The target is a TetR family transcriptional regulator from Burkholderiales, or possibly one domain of it: MNSVIDRRQDILQHASSLLRTRGFNAFSHRDLAERTGVKSSSIHYHFPTKQDVGIALIQQYREDLAMTLQSLNNLPVSDRLACFVAPFVESAQSGNQWCLAGMLASDFNSLDELLRYEVRRFFDLAEHWLADQTLALQPELSPDDARVRAQSAMALLEGALLLARAQQDAQRMHNALTLFYALLGASPAKA

The starting design is a 65-residue minibinder: MDKYKKEEKKMIKELEEVVKELVKAERSGGDIEDYLEVIEEFVEAKKELIKFRKELRREEQEEEE

Backbone model:
């Protein structure tokens, strides 16, 4: 593996953790230098601004999501949805992190235009995919109806995770999943 | 080319097996710790697949040079 790529990726891993816990406005290149053991000048070489860090993070998150979702194409829709929600359940149990994209959306006014665009691209990907799953389960729906359900389901997951963190109550995420599946037309099997 | 597709297909199959366990754990409504353990397995299997795909893209780029 190329050492330049390894250094950039290491910086991004630490930046993701800081952003998901502190928010966009509460971390700096100095924090990254301390976490990685890398000189601040090396951080600035890879990422001239904090906006560049945010852009790289959300682009990577969207790419990783796309790769994950593509790998699920041979599974039943309900199983794909279980995979989609699993990180939200894990985050809710940890109690100290929110979704990377949700955190950036909450700090939206601090973001430059390119980062704002990249945040919108991430949610467009997730919601488009959820709409496709909804249509697969409920082929009688119009594309517009499926899109609205997908948008609502995505908002539900983000809100449930936000409030699970704020209230220190992971049960909020579990309770939300019942409604998430219902919005998309999925029927989770009971044990 | 063909060996990379075979390895990726194997990794996707392994991911699918973990997903079966994930769905079973979610549906059982049982011990949260068991569910979280399977989520961790899924997250790790997913990470390995993404890592493989990124390395494949990098190697293809290097061969074009």
């Amino acid at each position: 593996m190329n050492s330049v790529i390894d250094r950039r990726q290491d910086i991004l891993q630490h930046a993701s953790s800081l952003l998901r816990t502190r928010g966009f406005n509460a971390f700096s290149h100095r924090d990254l230098a301390e976490r990685t053991g890398v000189k601040s000048s090396s951080i600035h070489y890879h990422f001239p601004t904090k906006q560049d860090v945010g852009i790289a993070l959300i682009q990577q998150y969207r790419e990783d999501l796309a790769m994950t979702l593509q790998s699920l194409n041979n599974l039943p829709v309900s199983d794909r949805l279980a995979c989609f929600v699993a990180p939200f359940v894990e985050s809710a149990q940890s109690g100290n992190q929110w979704c990377l994209a949700g955190m950036l959306a909450s700090d939206f006014n601090s973001l430059d235009e390119l980062l704002r665009y990249e945040v919108r691209r991430f949610f467009d990907l997730a919601e488009h995919w959820l709409a496709d799953q909804t249509l697969a389960l409920q082929p009688e729906l119009s594309p517009d109806d499926a899109r609205v359900r997908a948008q609502s389901a995505m908002a539900l997951l983000e809100g449930a995770l936000l409030l699970a963190r704020a209230q220190q109550d992971a049960q909020r995420m579990h309770n939300a999943l019942t409604l998430f599946y219902a919005l998309l037309g999925a029927s989770p099997a009971k044990a | 080319m063909d060996k990379y597709k075979k390895e990726e297909k194997k990794m996707i199959k392994e991911l699918e097996e973990v997903v079966k366990e994930l769905v079973k754990a979610e549906r059982s409504g049982g011990d949260i710790e068991d569910y979280l353990e399977v989520i961790e397995e899924f997250v790790e299997a997913k990470k390995e697949l993404i890592k493989f795909r990124k390395e494949l893209r990098r190697e293809e780029q290097e061969e074009e040079e």

The binder lays two helices across a largely helical site. Helix 1 meets target L75, D79, C83 and Y181. Helix 2 runs from target Q93 and H174, over the nonpolar surface around A86 and V89, to D64 and M67.

All structures and binding outcomes here are computed, and none has been measured. Each candidate carries substitutions in the binder and is compared with the working design, the best one so far.

## Candidate 1

V19->I, L36->R and R57->V together are predicted to impair binding greatly. The original residues rest on target L75 and C83, Q93, and M67, respectively. The variant has no reliable pose, so crowding at 19, the new charge at 36 and the shorter side chain at 57 all remain possible causes.

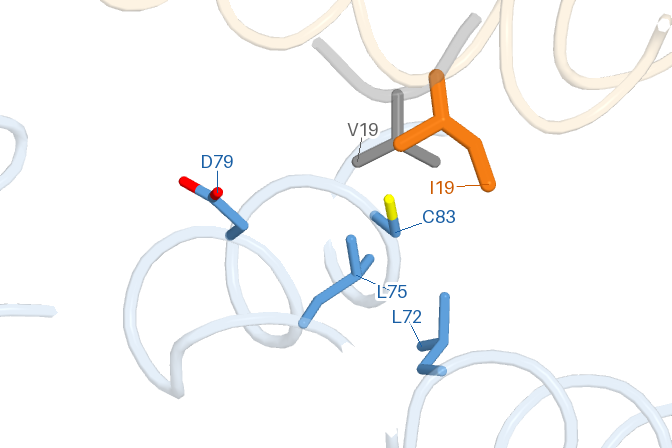
V19->I near target L75 and C83, with the old side chain gray, the new one orange and target residues blue. Each close-up shows one of several predicted models, with close polar atoms joined by dashes; a bond that most other predictions lack is treated as absent in the text.

## Candidate 2

R27->I alone is predicted to impair binding severely. Binder R27, in helix 1, forms a salt bridge with target D79, lies against A189 and shares a backbone hydrogen bond with A191. Isoleucine cannot pair with a carboxylate, which probably explains why the complex is no longer modelled with confidence.

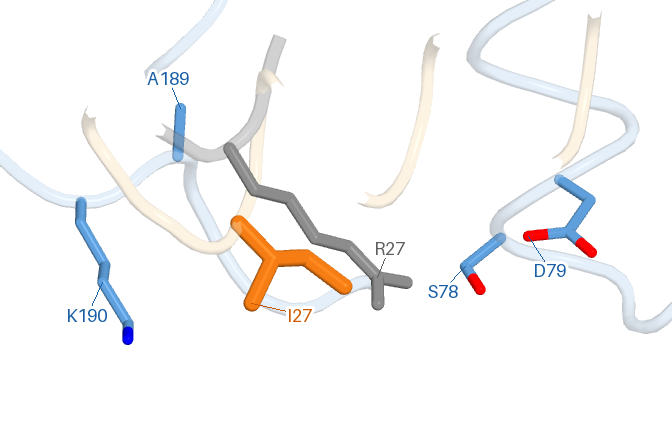
R27->I beside target S78, D79 and A189.

## Candidate 3

With R27->N, I50->Y and R53->Q, a large impairment of binding is predicted, and the pose is uncertain. Asparagine also removes the charge facing target D79, which may be enough. However, the other two substitutions alter residues that lie on target M67 and could contribute.

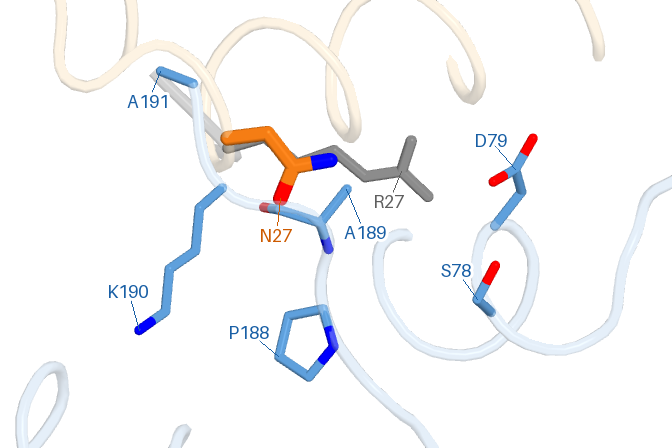
R27->N near target D79 and A189, with the variant overlaid on the earlier pose.

## Candidate 4

R53->H is predicted to leave binding about the same. Histidine keeps arginine's contact with target M67 but loses the hydrogen bond to its backbone, and binder R57 also leaves M67. Those two interactions appear dispensable, and the working design retains R53.

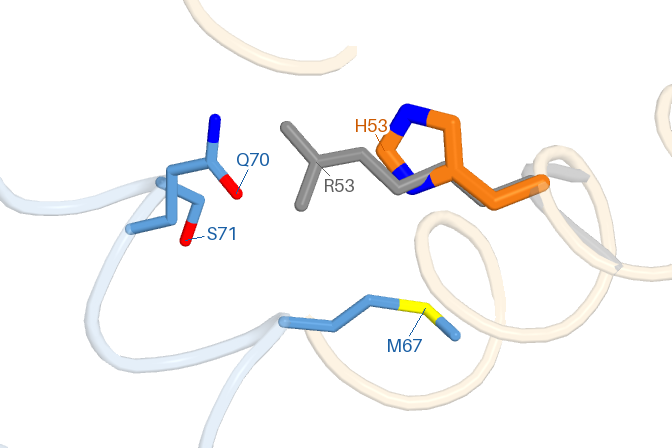
R53->H beside target M67, Q70 and S71.

## Candidate 5

E16->P is predicted to impair binding sharply. Binder E16 leans on target L75 from within helix 1, and the variant cannot be placed reliably. Proline lacks a backbone amide hydrogen, so distortion of the helix is a likely cause.

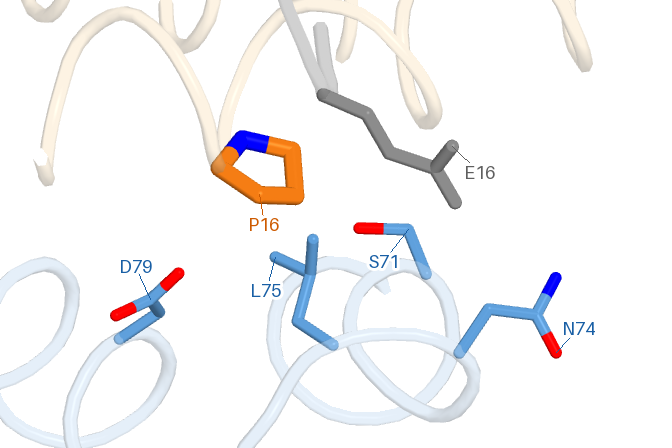
E16->P near target N74 and L75, with the variant overlaid on the earlier pose.

## Candidate 6

V43->L is predicted to improve binding. From helix 2, valine only grazes target E90, whereas leucine packs against both P87 and E90. Its longer reach seems to fill a gap, outweighing the lost contacts of binder L22 with target A86 and binder I32 with target Q93. L43 enters the working design.

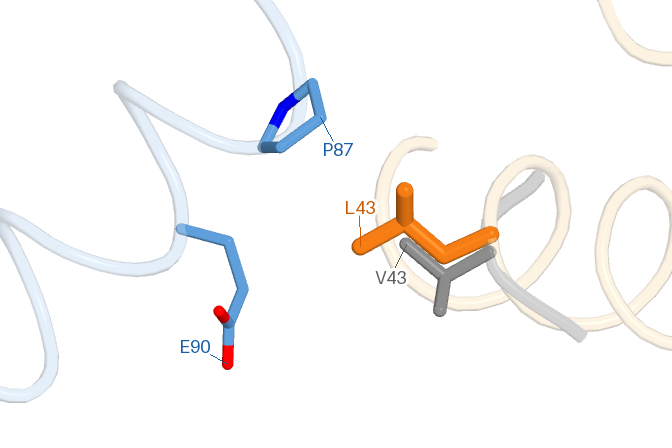
V43->L against target P87 and E90.

## Candidate 7

Combining L15->Y, L22->H and I39->L is predicted to impair binding greatly. Binder L15 just brushes target S71 and L72, while L22 covers A82 and C83, and I39 covers A86, V89 and E90. No trustworthy pose emerges. Changing polarity or shape over this mostly nonpolar surface may be costly, but the effects cannot be separated here.

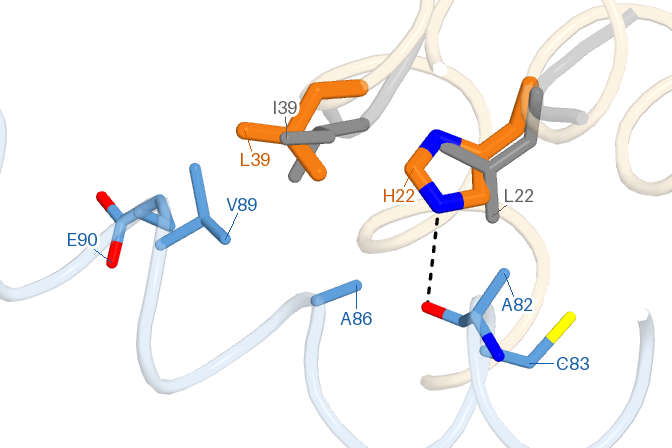
I39->L and L22->H over target A82, C83, A86 and V89.

## Candidate 8

The pair V19->A and L36->Y is predicted to improve binding. Alanine draws back from target L75 and C83. Tyrosine keeps leucine's contact with target Q93, adds V89 and H174, and hydrogen-bonds to H174; a ring with a polar tip plausibly suits this mixed patch. Binder E16 also gains a hydrogen bond to target N74, and binder L43 reaches target A86. Neither substitution is tested alone, and both are carried forward.

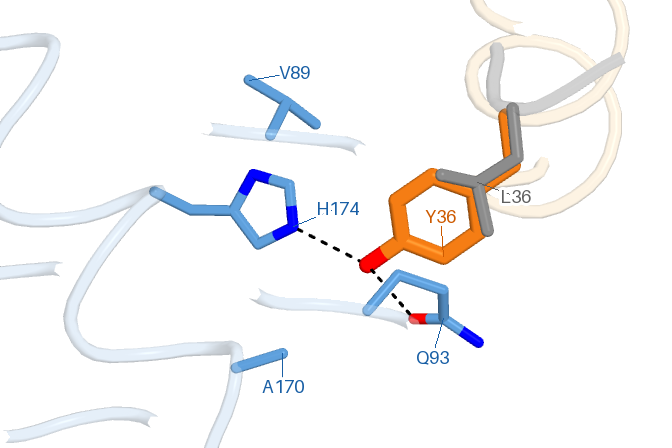
L36->Y among target V89, Q93 and H174.

## Candidate 9

For L15->P, E26->A and I50->V, the prediction is a severe impairment of binding, with no dependable pose. Proline may disrupt helix 1, alanine cannot make binder E26's hydrogen bond to target Y181, and valine offers less surface to target D64 and M67. Any of these could be responsible.

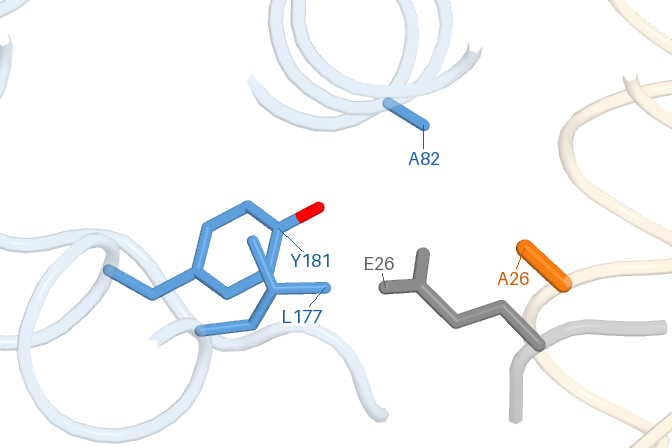
E26->A near target A82, L177 and Y181.

## Candidate 10

E26->T, I32->L and I50->L are together predicted to impair binding. Threonine touches target A189 but gives up glutamate's packing and hydrogen bond with Y181. Position 32 still skims target H174, and position 50 still meets D64 and M67. The loss at Y181 is thus the likeliest cause, though it is not isolated.

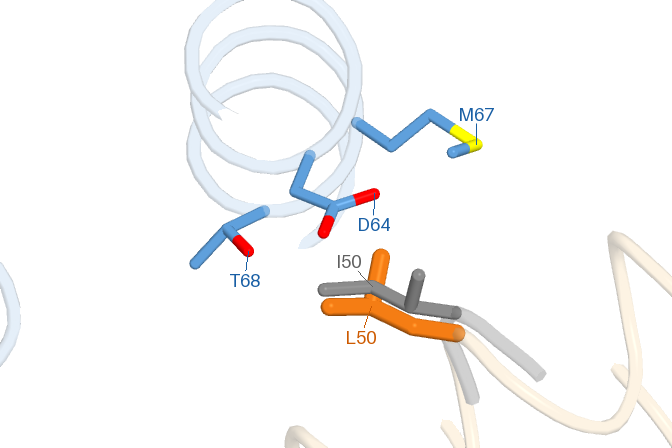
I50->L against target D64, M67 and T68.

## Candidate 11

E16->Q, V23->G and I50->L are together predicted to improve binding. Glutamine stays on target L75 and moves its hydrogen bond from N74 to the backbone of S71. Glycine largely gives up valine's contact with target D79, and L50 keeps D64 and M67.

Binder L15, K20 and L22 gain contacts with target L72, L75 and A82, respectively, while binder I39 loses target E90. Less bulk at 23 may let helix 1 settle closer, although no single substitution can be credited. All three join the working design.

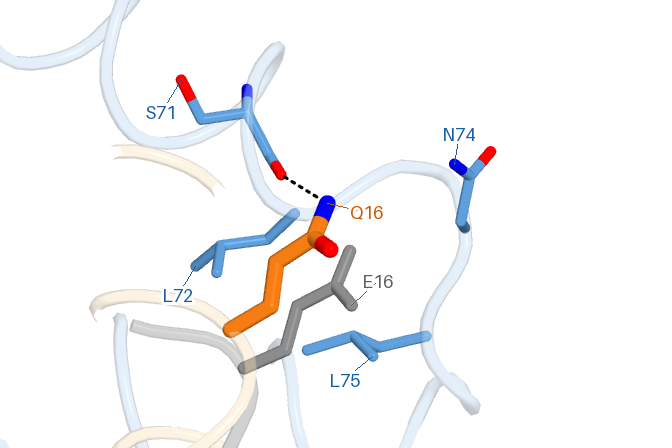
E16->Q beside target S71, N74 and L75.

## Candidate 12

Predicted binding is essentially unchanged by K20->R and I32->L. Arginine lies on target L75 as lysine does, presumably because both have long aliphatic stems. Position 32 remains at the fringe of target H174, and binder L43 loses target A86. Neither substitution is kept.

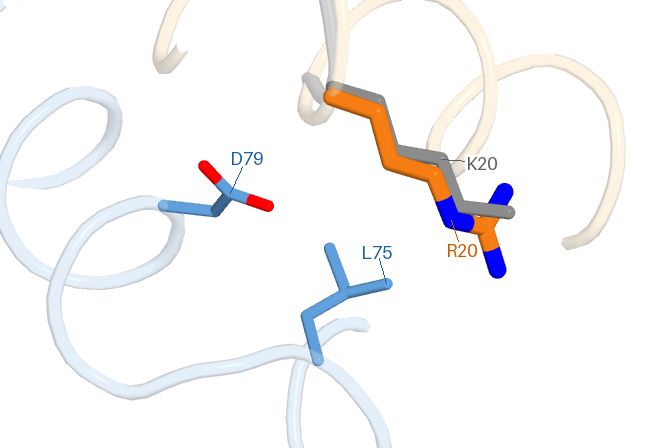
K20->R near target L75 and D79.

## Candidate 13

G23->W, Y36->S and K54->Q are predicted to impair binding drastically, and the variant lacks a credible pose. Tryptophan may not fit where glycine faces target D79 and A82. Serine removes the tyrosine that now hydrogen-bonds to both target Q93 and H174. Glutamine cannot reproduce lysine's salt bridge with target D64, and may also disturb its hydrogen bond to Q60.

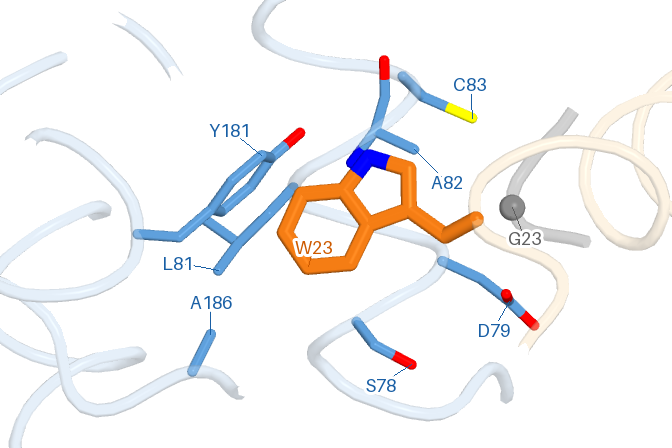
G23->W near target D79, A82 and C83, with the variant overlaid on the earlier pose.

## Candidate 14

On its own, I32->L has no appreciable predicted effect on binding and is not adopted. Both isomers make only glancing contact with target H174, and binder L43 again loses target A86. Since L50 is also tolerated, this strengthens the suspicion that E26->T accounts for candidate 10.

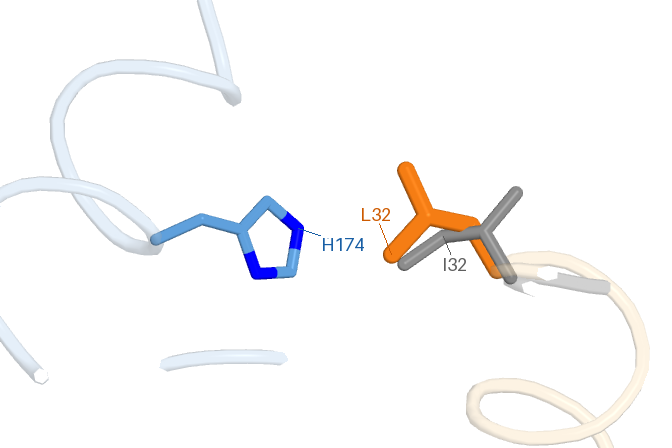
I32->L beside target H174.

## Candidate 15

A large impairment of binding is predicted for Q16->M, Y36->V and K46->T. Methionine cannot donate glutamine's hydrogen bond to target S71, valine lacks tyrosine's reach toward Q93 and H174, and threonine shortens the side chain resting on T68. Without a reliable pose the cause is uncertain, although candidate 13 also removes binder Y36.

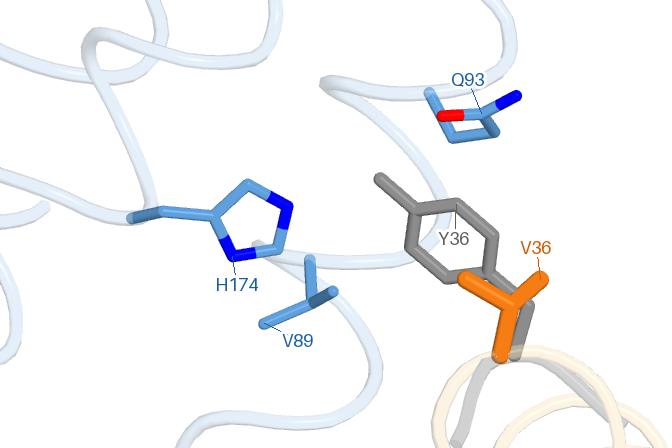
Y36->V near target V89, Q93 and H174, with the variant overlaid on the earlier pose.

## Candidate 16

V18->Q is predicted to make little difference to binding. Neither side chain at this helix 1 position holds a steady contact with the target, which probably explains the tolerance. The working design keeps V18.

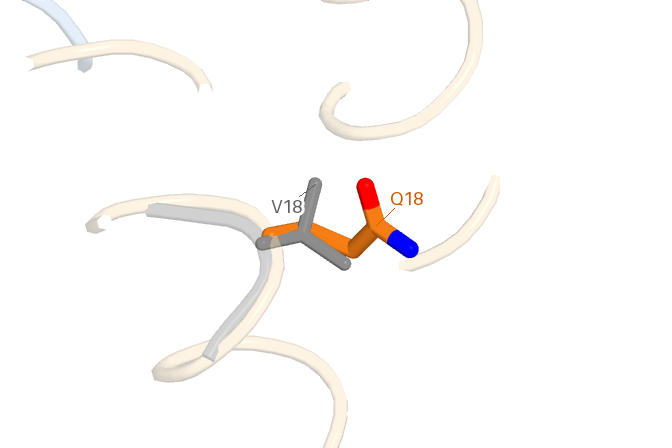
V18->Q, with no target residue close enough to be drawn.

## Candidate 17

L22->H alone is predicted to impair binding greatly. Histidine keeps leucine's contacts with target A82 and C83, adds A86 and hydrogen-bonds to the backbone of A82, while binder I39 loses target A86. The added contacts do not explain the outcome. Burying a polar ring against this nonpolar patch may cost more than the bond returns, and could also account for candidate 7.

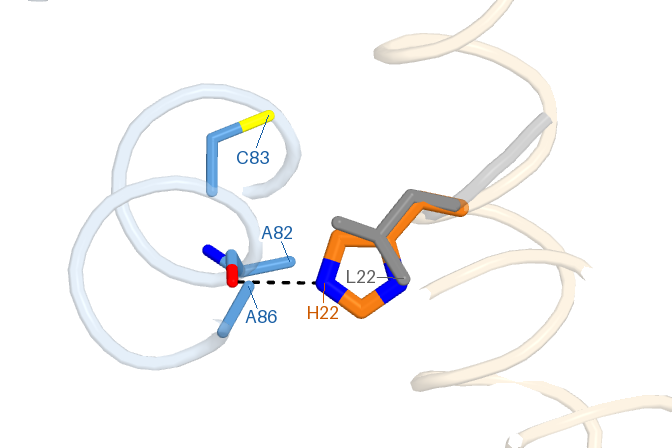
L22->H against target A82, C83 and A86.

## Candidate 18

E26->L, L50->M and E62->Q are predicted to impair binding. Leucine still covers target A82 and Y181 and adds P188, but cannot hydrogen-bond to Y181. Methionine keeps target D64 and M67, and position 62 loses a faint contact with target N2. Binder F42 also leaves target A86, and binder K54 loses its salt bridge with target D64. Either lost polar interaction may matter.

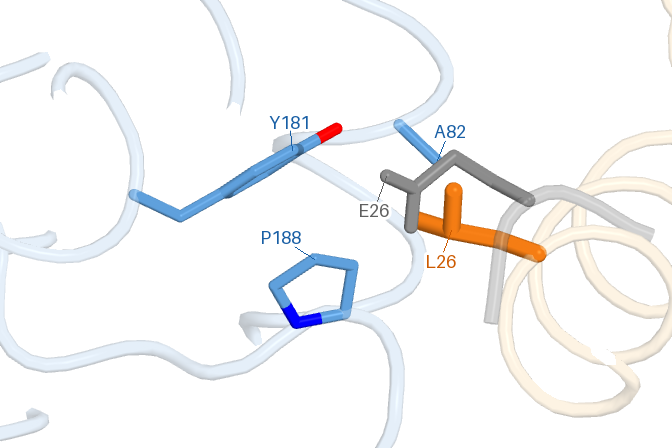
E26->L beside target A82, Y181 and P188.

## The final design

The best design overall is candidate 11: MDKYKKEEKKMIKELQEVAKELGKAERSGGDIEDYYEVIEEFLEAKKELLKFRKELRREEQEEEE

It carries E16->Q, V19->A, V23->G, L36->Y, V43->L and I50->L. Its interface is modelled with confidence, and it is predicted to bind far better than the starting design.

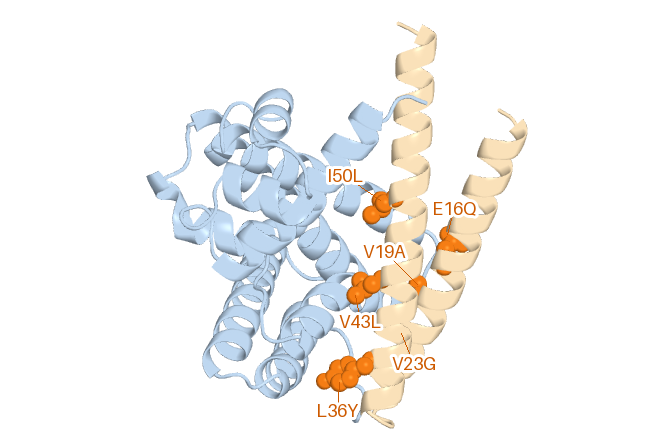
The final complex, with the target pale blue, the binder pale orange and side chains that differ from the start as orange spheres.

## What the target asks of a binder

The predictions favor a nonpolar center, with binder L22, I39, F42 and L43 covering the target from A82 to E90. Single substitutions support leucine over histidine at 22 and over valine at 43.

Around that center they favor matched polar groups, most clearly binder R27 opposite target D79. Combined substitutions suggest tyrosine at 36 for target Q93 and H174, glutamate at 26 for Y181, lysine at 54 for Q60 and D64, and glutamine at 16 for the S71 backbone. Small residues at 19 and 23 accompany predicted gains, and leucine at 50 covers target M67.

Binder positions 18, 20, 32 and 53 tolerate the replacements tried. The predictions argue against proline within helix 1, a polar ring at 22 and loss of the positive charge at 27. Less firmly, they disfavor bulk at 23, a small residue at 36 and any residue at 26 that gives up the hydrogen bond to target Y181.